Reading a nanobody interface with a HicB family antitoxin

The surface this nanobody covers is a helix rich in acidic side chains, together with a neighboring strand and nearby loops. It belongs to a HicB family antitoxin from a type II toxin-antitoxin system of Nitrososphaerota.

Target sequence: MQPSTVSKKTYQVILDKDENGMIFARCDELHANAEGKTEAEAKNNIKEAIELMVDHLNKDKSFSLKFVHKY

Starting nanobody: EVQLVESGGGVVQPGGSLRLSCAASGFALSDTQMYWYRQAAGIERELIARISSSGSTNYVDSVKGRFTISRDNSENTMYLQMNSLRAEDTGLYYCAKWAEDEDFEFYRIWGQGTLVTVSS

In silico complex, binder last:
Amino acid sequence: MQPSTVSKKTYQVILDKDENGMIFARCDELHANAEGKTEAEAKNNIKEAIELMVDHLNKDKSFSLKFVHKY
Amino acid sequence: EVQLVESGGGVVQPGGSLRLSCAASGFALSDTQMYWYRQAAGIERELIARISSSGSTNYVDSVKGRFTISRDNSENTMYLQMNSLRAEDTGLYYCAKWAEDEDFEFYRIWGQGTLVTVSS
């Protein structure tokens, strides 16, 4: 018996930077967006947005993030 | 080691109040998105409240205006203030967080739960 009923899920996160150095993160699959003054901040903020969405949609599942940098 | 320990549950009459605590160890609550869940008999756990690392809060409709999530960073403890309690609020209450394993996979960590019984 499996402890989970669904497969692991990887969400792709696009990281981009504006001319002022602000980092923007988005996960198009979940329609989640976040920003930060540093890459670490933006990554944490998008992670928290994804956590809330996954909790709403896919309770008791695990997931992974794949970051794709555009800068 | 990351641990979450809930307390403050008990028996209360309808309309009463309780304050639940979630004592955290092994990480800083101030840096972490935290959640309260509850589980009534025969039903899956349900999310009831969330507080982000920045302090933003969300509640499900059934508890909005009655429950308040908060935290005390100096005590590394999260709280759930529950007012205007109803029979349907009866259940085990859990605090939770997401954690990352050594393979960079995120999974939930739960406390043991604290029982809230609302009965007349």

All structures and binding outcomes here are computed, with nothing measured in the lab. Numbering runs sequentially along each chain rather than following an antibody scheme.

At the start, the binder's CDR1, CDR2 and framework meet target helix residues E48, E51, L52 and D55, while CDR3 also reaches target K8, F63 and L65. Each step mutates the reference, meaning the best design so far, and is compared with it.

1. Q: Binder E105, in CDR3, lies against target K8 and S62, forming a salt bridge to the first and a hydrogen bond to the second. What does E105V do?
A: Predicted binding is much stronger, and this variant becomes the reference. Valine gives up both polar bonds and keeps only the packing against K8. Those bonds may not have repaid the cost of drawing a charged group out of water.

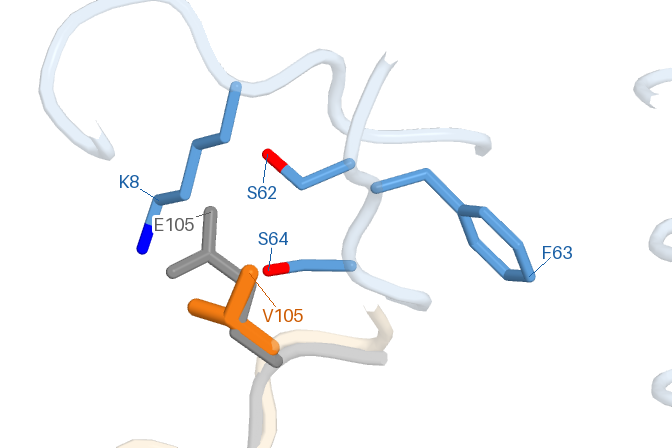
E105V near target K8, S62, F63 and S64, with the old side chain gray, the new one orange and target residues blue. These views use one predicted model apiece and draw its polar contacts as dashes; the text follows the consensus of the predictions, so the two can differ.

2. Q: Binder S53, in CDR2, hydrogen-bonds to target E48 through both its backbone and its side chain. How does S53D fare?
A: It underperforms badly in silico, and the nanobody cannot be placed reliably. Aspartate probably suffers from replacing a hydrogen-bond donor with a negative charge beside a glutamate.

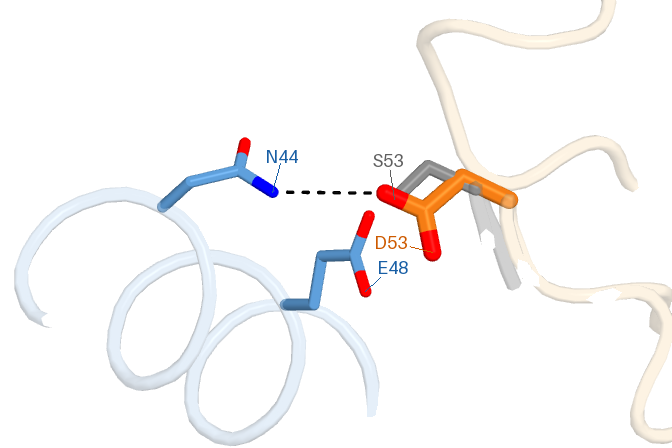
S53D with target N44 and E48.

3. Q: What if S53K instead puts a positive charge where the serine meets target E48?
A: Predicted binding is far weaker, with no trustworthy model of the complex. Although the charges are complementary, lysine may be too long to reproduce serine's close hydrogen bonds.

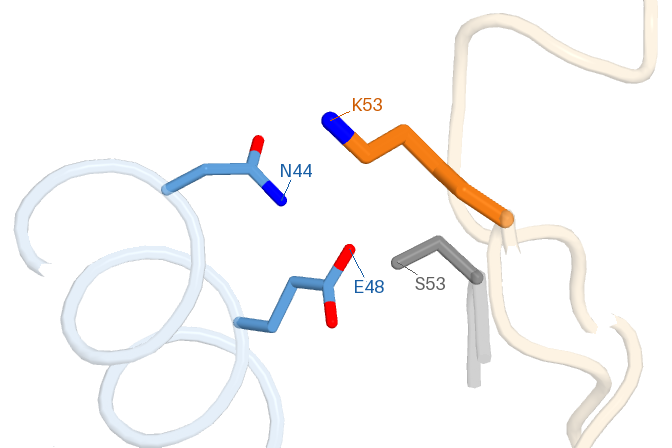
S53K with target N44 and E48.

4. Q: Next door in CDR2, binder S52 only grazes target E48. What follows from S52N?
A: The score is about level, so the reference stands. Asparagine also grazes E48, while binder Y35 loses its hydrogen bond to target E51. A modestly larger polar side chain seems tolerable here.

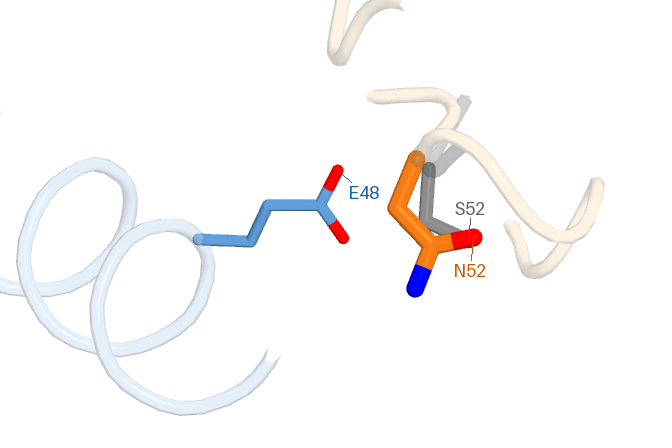
S52N beside target E48.

5. Q: S53I exchanges the hydroxyl that bonds to target E48 for a branched hydrocarbon. How does it compare?
A: It is far inferior by the score, and its placement is uncertain. Isoleucine's side chain cannot donate a hydrogen bond and probably crowds a polar spot.

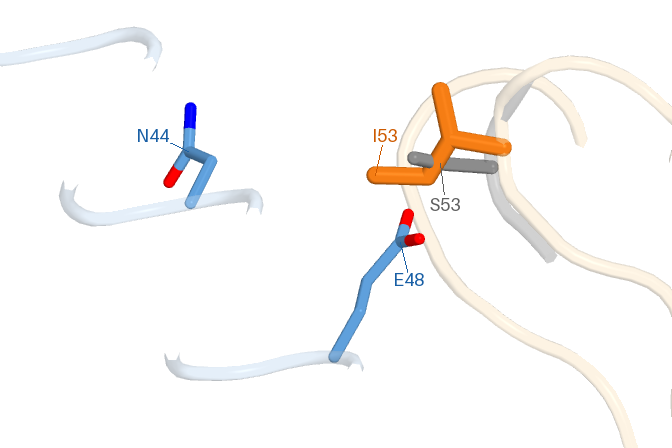
S53I with target N44 and E48.

6. Q: Binder F106, in CDR3, rests against target K47, F63 and L65 and shares a backbone hydrogen bond with F63. What happens with F106M?
A: Predicted binding is essentially unchanged, and F106 stays. Methionine keeps the backbone bond and the contacts with K47 and F63, but not L65. Binder Y35 also loses a hydrogen bond to target D55. A flexible hydrophobic chain apparently does most of the ring's job.

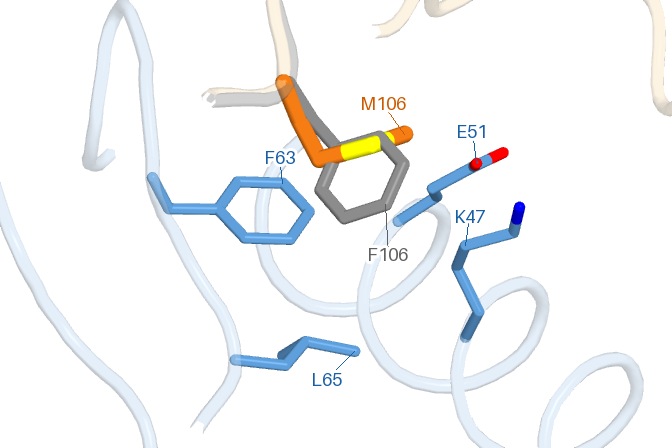
F106M among target K47, E51, F63 and L65.

7. Q: Binder T32, in CDR1, has only marginal contact with target E48. What is the effect of T32Y?
A: The variant outperforms the reference in silico and replaces it. Tyrosine's contact with E48 is still marginal, while binder Y35 and W98 lose hydrogen bonds to target D55, and Y35 its packing there too. These contacts do not explain the gain.

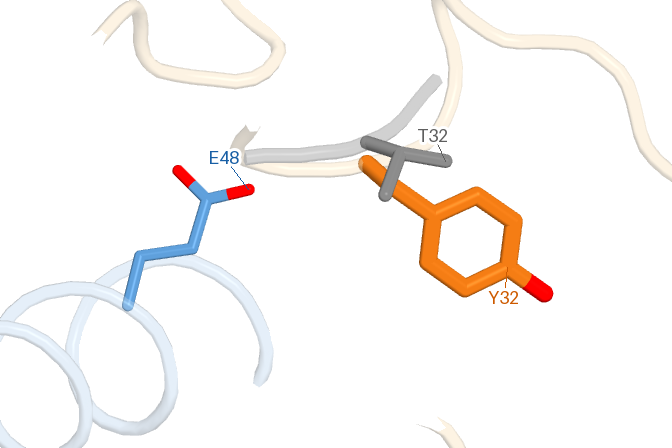
T32Y beside target E48.

8. Q: Binder Y32 skims target E48, and F104, in CDR3, skims target F63 and S64. What do Y32K and F104H do together?
A: Predicted binding is weaker, and neither is kept. Lysine finds no lasting target contact, and histidine remains peripheral. Losing the tyrosine favored in step 7 may be responsible, but the two mutations cannot be separated.

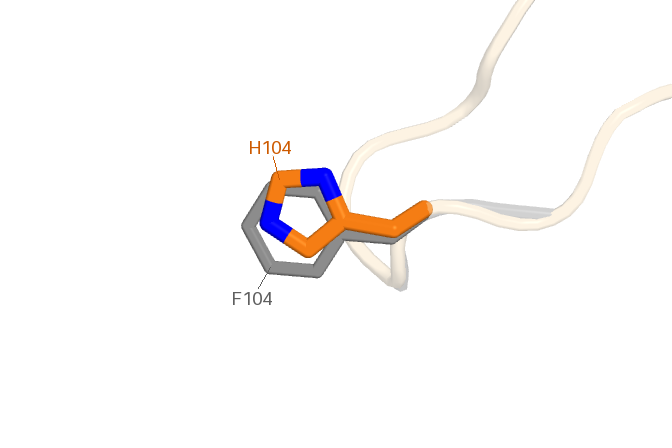
F104H, with no target residue close enough to be drawn.

9. Q: With Y32 in place, binder S53 hydrogen-bonds to target N44 as well as E48. How does S53K behave in this setting?
A: Again it is far inferior by the score, with no dependable binding arrangement. The likely misfit of lysine persists despite the change in CDR1.

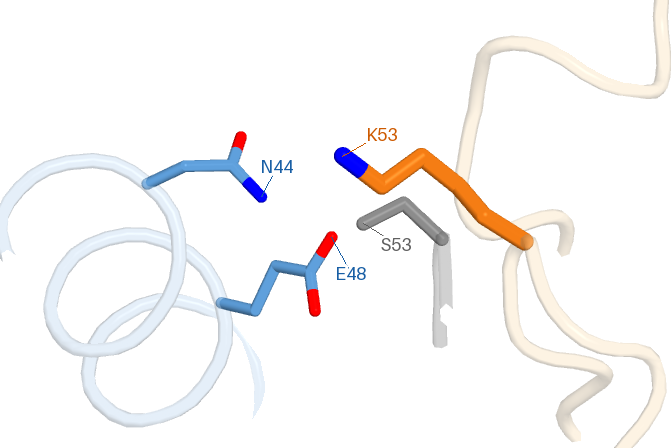
S53K alongside target N44 and E48.

10. Q: Binder V105 leans on target K8, and F106 on target K47, F63 and L65. What comes of combining V105I with F106Q?
A: The pair greatly underperforms in silico, leaving the new contacts unresolved. Since methionine is tolerated at 106, polar glutamine on a hydrophobic patch is a plausible cause, though isoleucine may contribute.

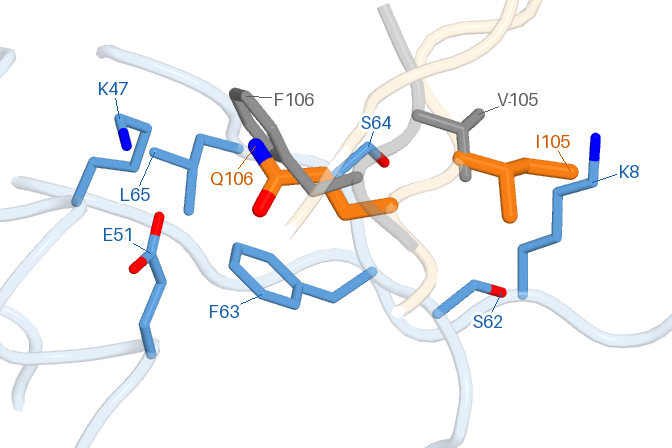
V105I and F106Q laid onto the earlier design's pose, with target K8, K47, E51, S62, F63, S64 and L65.

11. Q: S52L places a hydrophobic side chain where binder S52 brushes target E48. What is the result?
A: Predicted binding is much weaker. Leucine brushes E48 just as serine does, so the contacts offer no explanation. It might disturb the loop that presents binder S53.

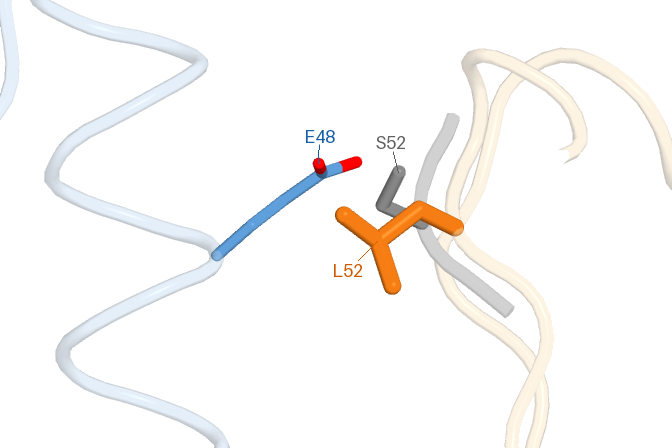
S52L beside target E48.

12. Q: How about S52H, which brings a polar ring to the same position at the edge of target E48?
A: By the score it is far inferior, and no convincing complex emerges. Given that asparagine is accepted, the ring may simply be too bulky.

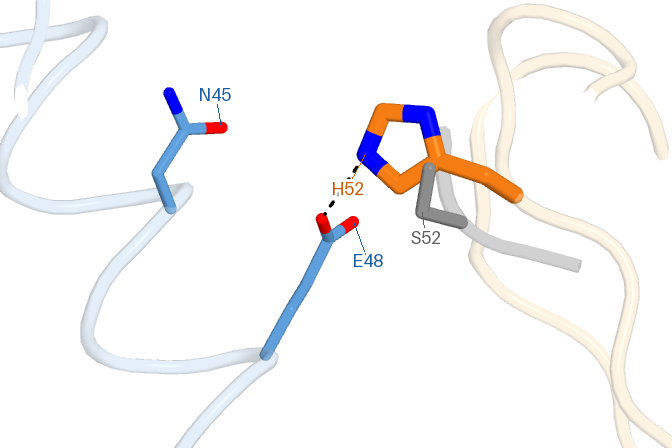
S52H with target N45 and E48.

13. Q: Binder Q33, in CDR1, lies against target E48 and hydrogen-bonds to it and to E51, while S53 bonds to target N44 and E48. What do Q33R and S53A yield?
A: Predicted binding is far weaker, and the binding geometry is unclear. Alanine removes a bonding hydroxyl, and arginine may not fit glutamine's network. Either or both could account for the loss.

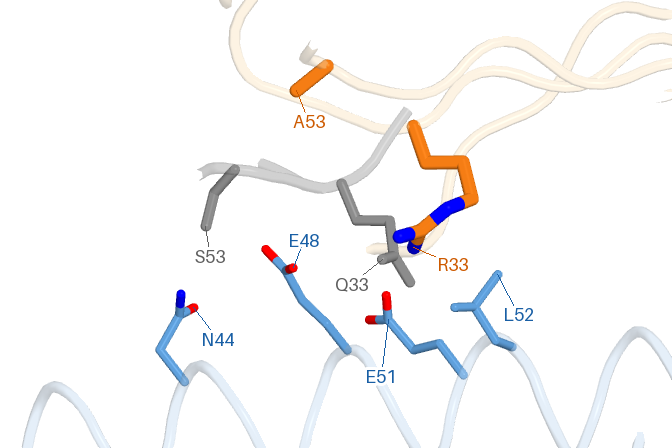
Q33R and S53A with target N44, E48, E51 and L52.

14. Q: Binder Y32 has little contact with target E48, and F104 little with target F63 and S64. How do Y32L and F104W perform?
A: They underperform in silico and are dropped. Leucine has no stable target contact, yet tryptophan settles against target K43, K47, L65 and F67 and forms a backbone hydrogen bond with L65. Binder W98 and V105 also gain contacts with target S62 and S64, respectively. Losing Y32 may outweigh all this, or the tryptophan itself may be unfavorable.

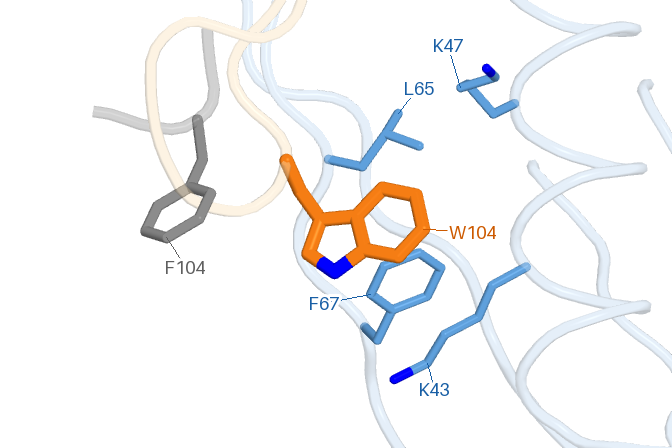
F104W with target K43, K47, L65 and F67.

15. Q: S52G removes the binder side chain at the fringe of target E48. Does that matter?
A: Predicted binding is much weaker, although the faint contact with E48 remains. Bulk cannot be the cause here. Taken together, the variants suggest that a small polar side chain at 52 helps hold CDR2 in shape.

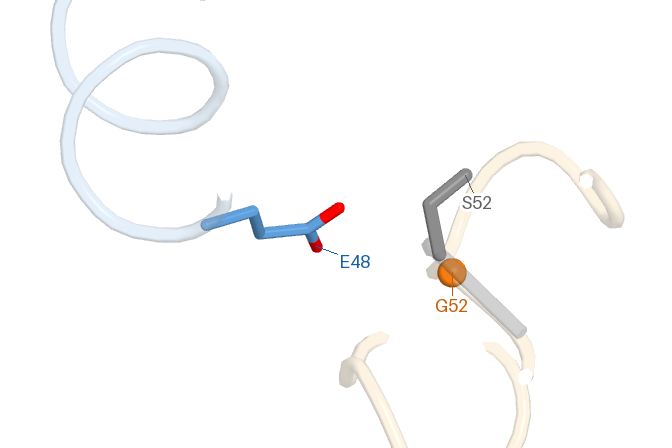
S52G beside target E48.

16. Q: Binder N58, in CDR2, has no persistent target contact, and F104 only brushes target F63 and S64. What happens with N58G and F104G?
A: The variant is superior by the score and becomes the reference. G58 still lacks a persistent contact and G104 remains marginal, so the contacts do not account for this. Glycine may ease strain in either loop, but neither mutation can be credited alone.

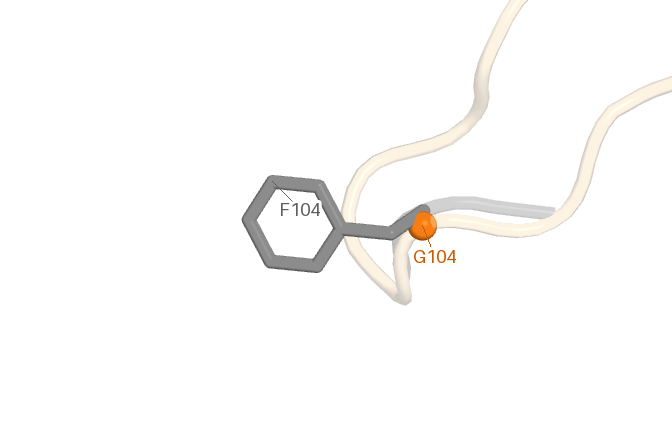
F104G, with no target residue near enough to be drawn.

The best design overall carries T32Y, N58G, F104G and E105V. Its predicted binding is far stronger than that of the start, and its interface is modelled with confidence.

Final nanobody: EVQLVESGGGVVQPGGSLRLSCAASGFALSDYQMYWYRQAAGIERELIARISSSGSTGYVDSVKGRFTISRDNSENTMYLQMNSLRAEDTGLYYCAKWAEDEDGVFYRIWGQGTLVTVSS

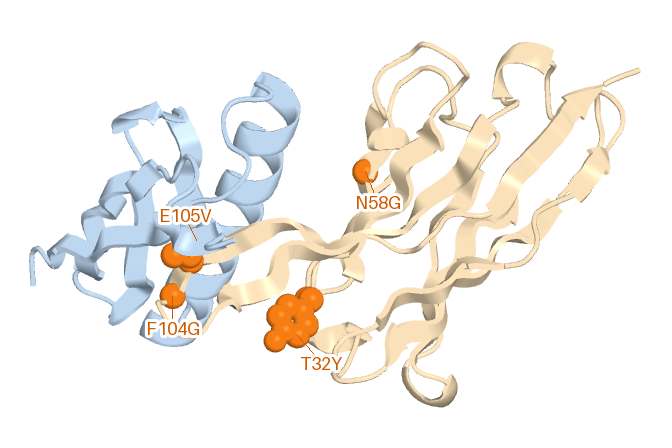
The whole final complex, with the target pale blue, the binder pale orange and side chains that differ from the start as orange spheres.

Along the target's acidic helix, the predictions favor well-fitted polar partners: binder S53 for target N44 and E48, Q33 for E48 and E51, Y35 for E51, and Y37 and R108 for D55. Binder L47 and R50 add packing against target D55 and L52, as W98 does against target E51, V54 and F63. Of these binder positions, only 53 is varied alone, so the case for the others rests mainly on modelled contacts.

Toward the strand and loops, the predictions favor hydrophobic side chains: valine rather than glutamate at binder 105, against target K8, and phenylalanine or methionine at 106, with its backbone bonded to target F63. At the binder's margins, they favor tyrosine at 32, serine or asparagine at 52, and glycines at 58 and 104 as a pair.

The predictions argue against charge or bulk at binder 53, against leucine, histidine or glycine at 52 and, less certainly, against a polar side chain at 106.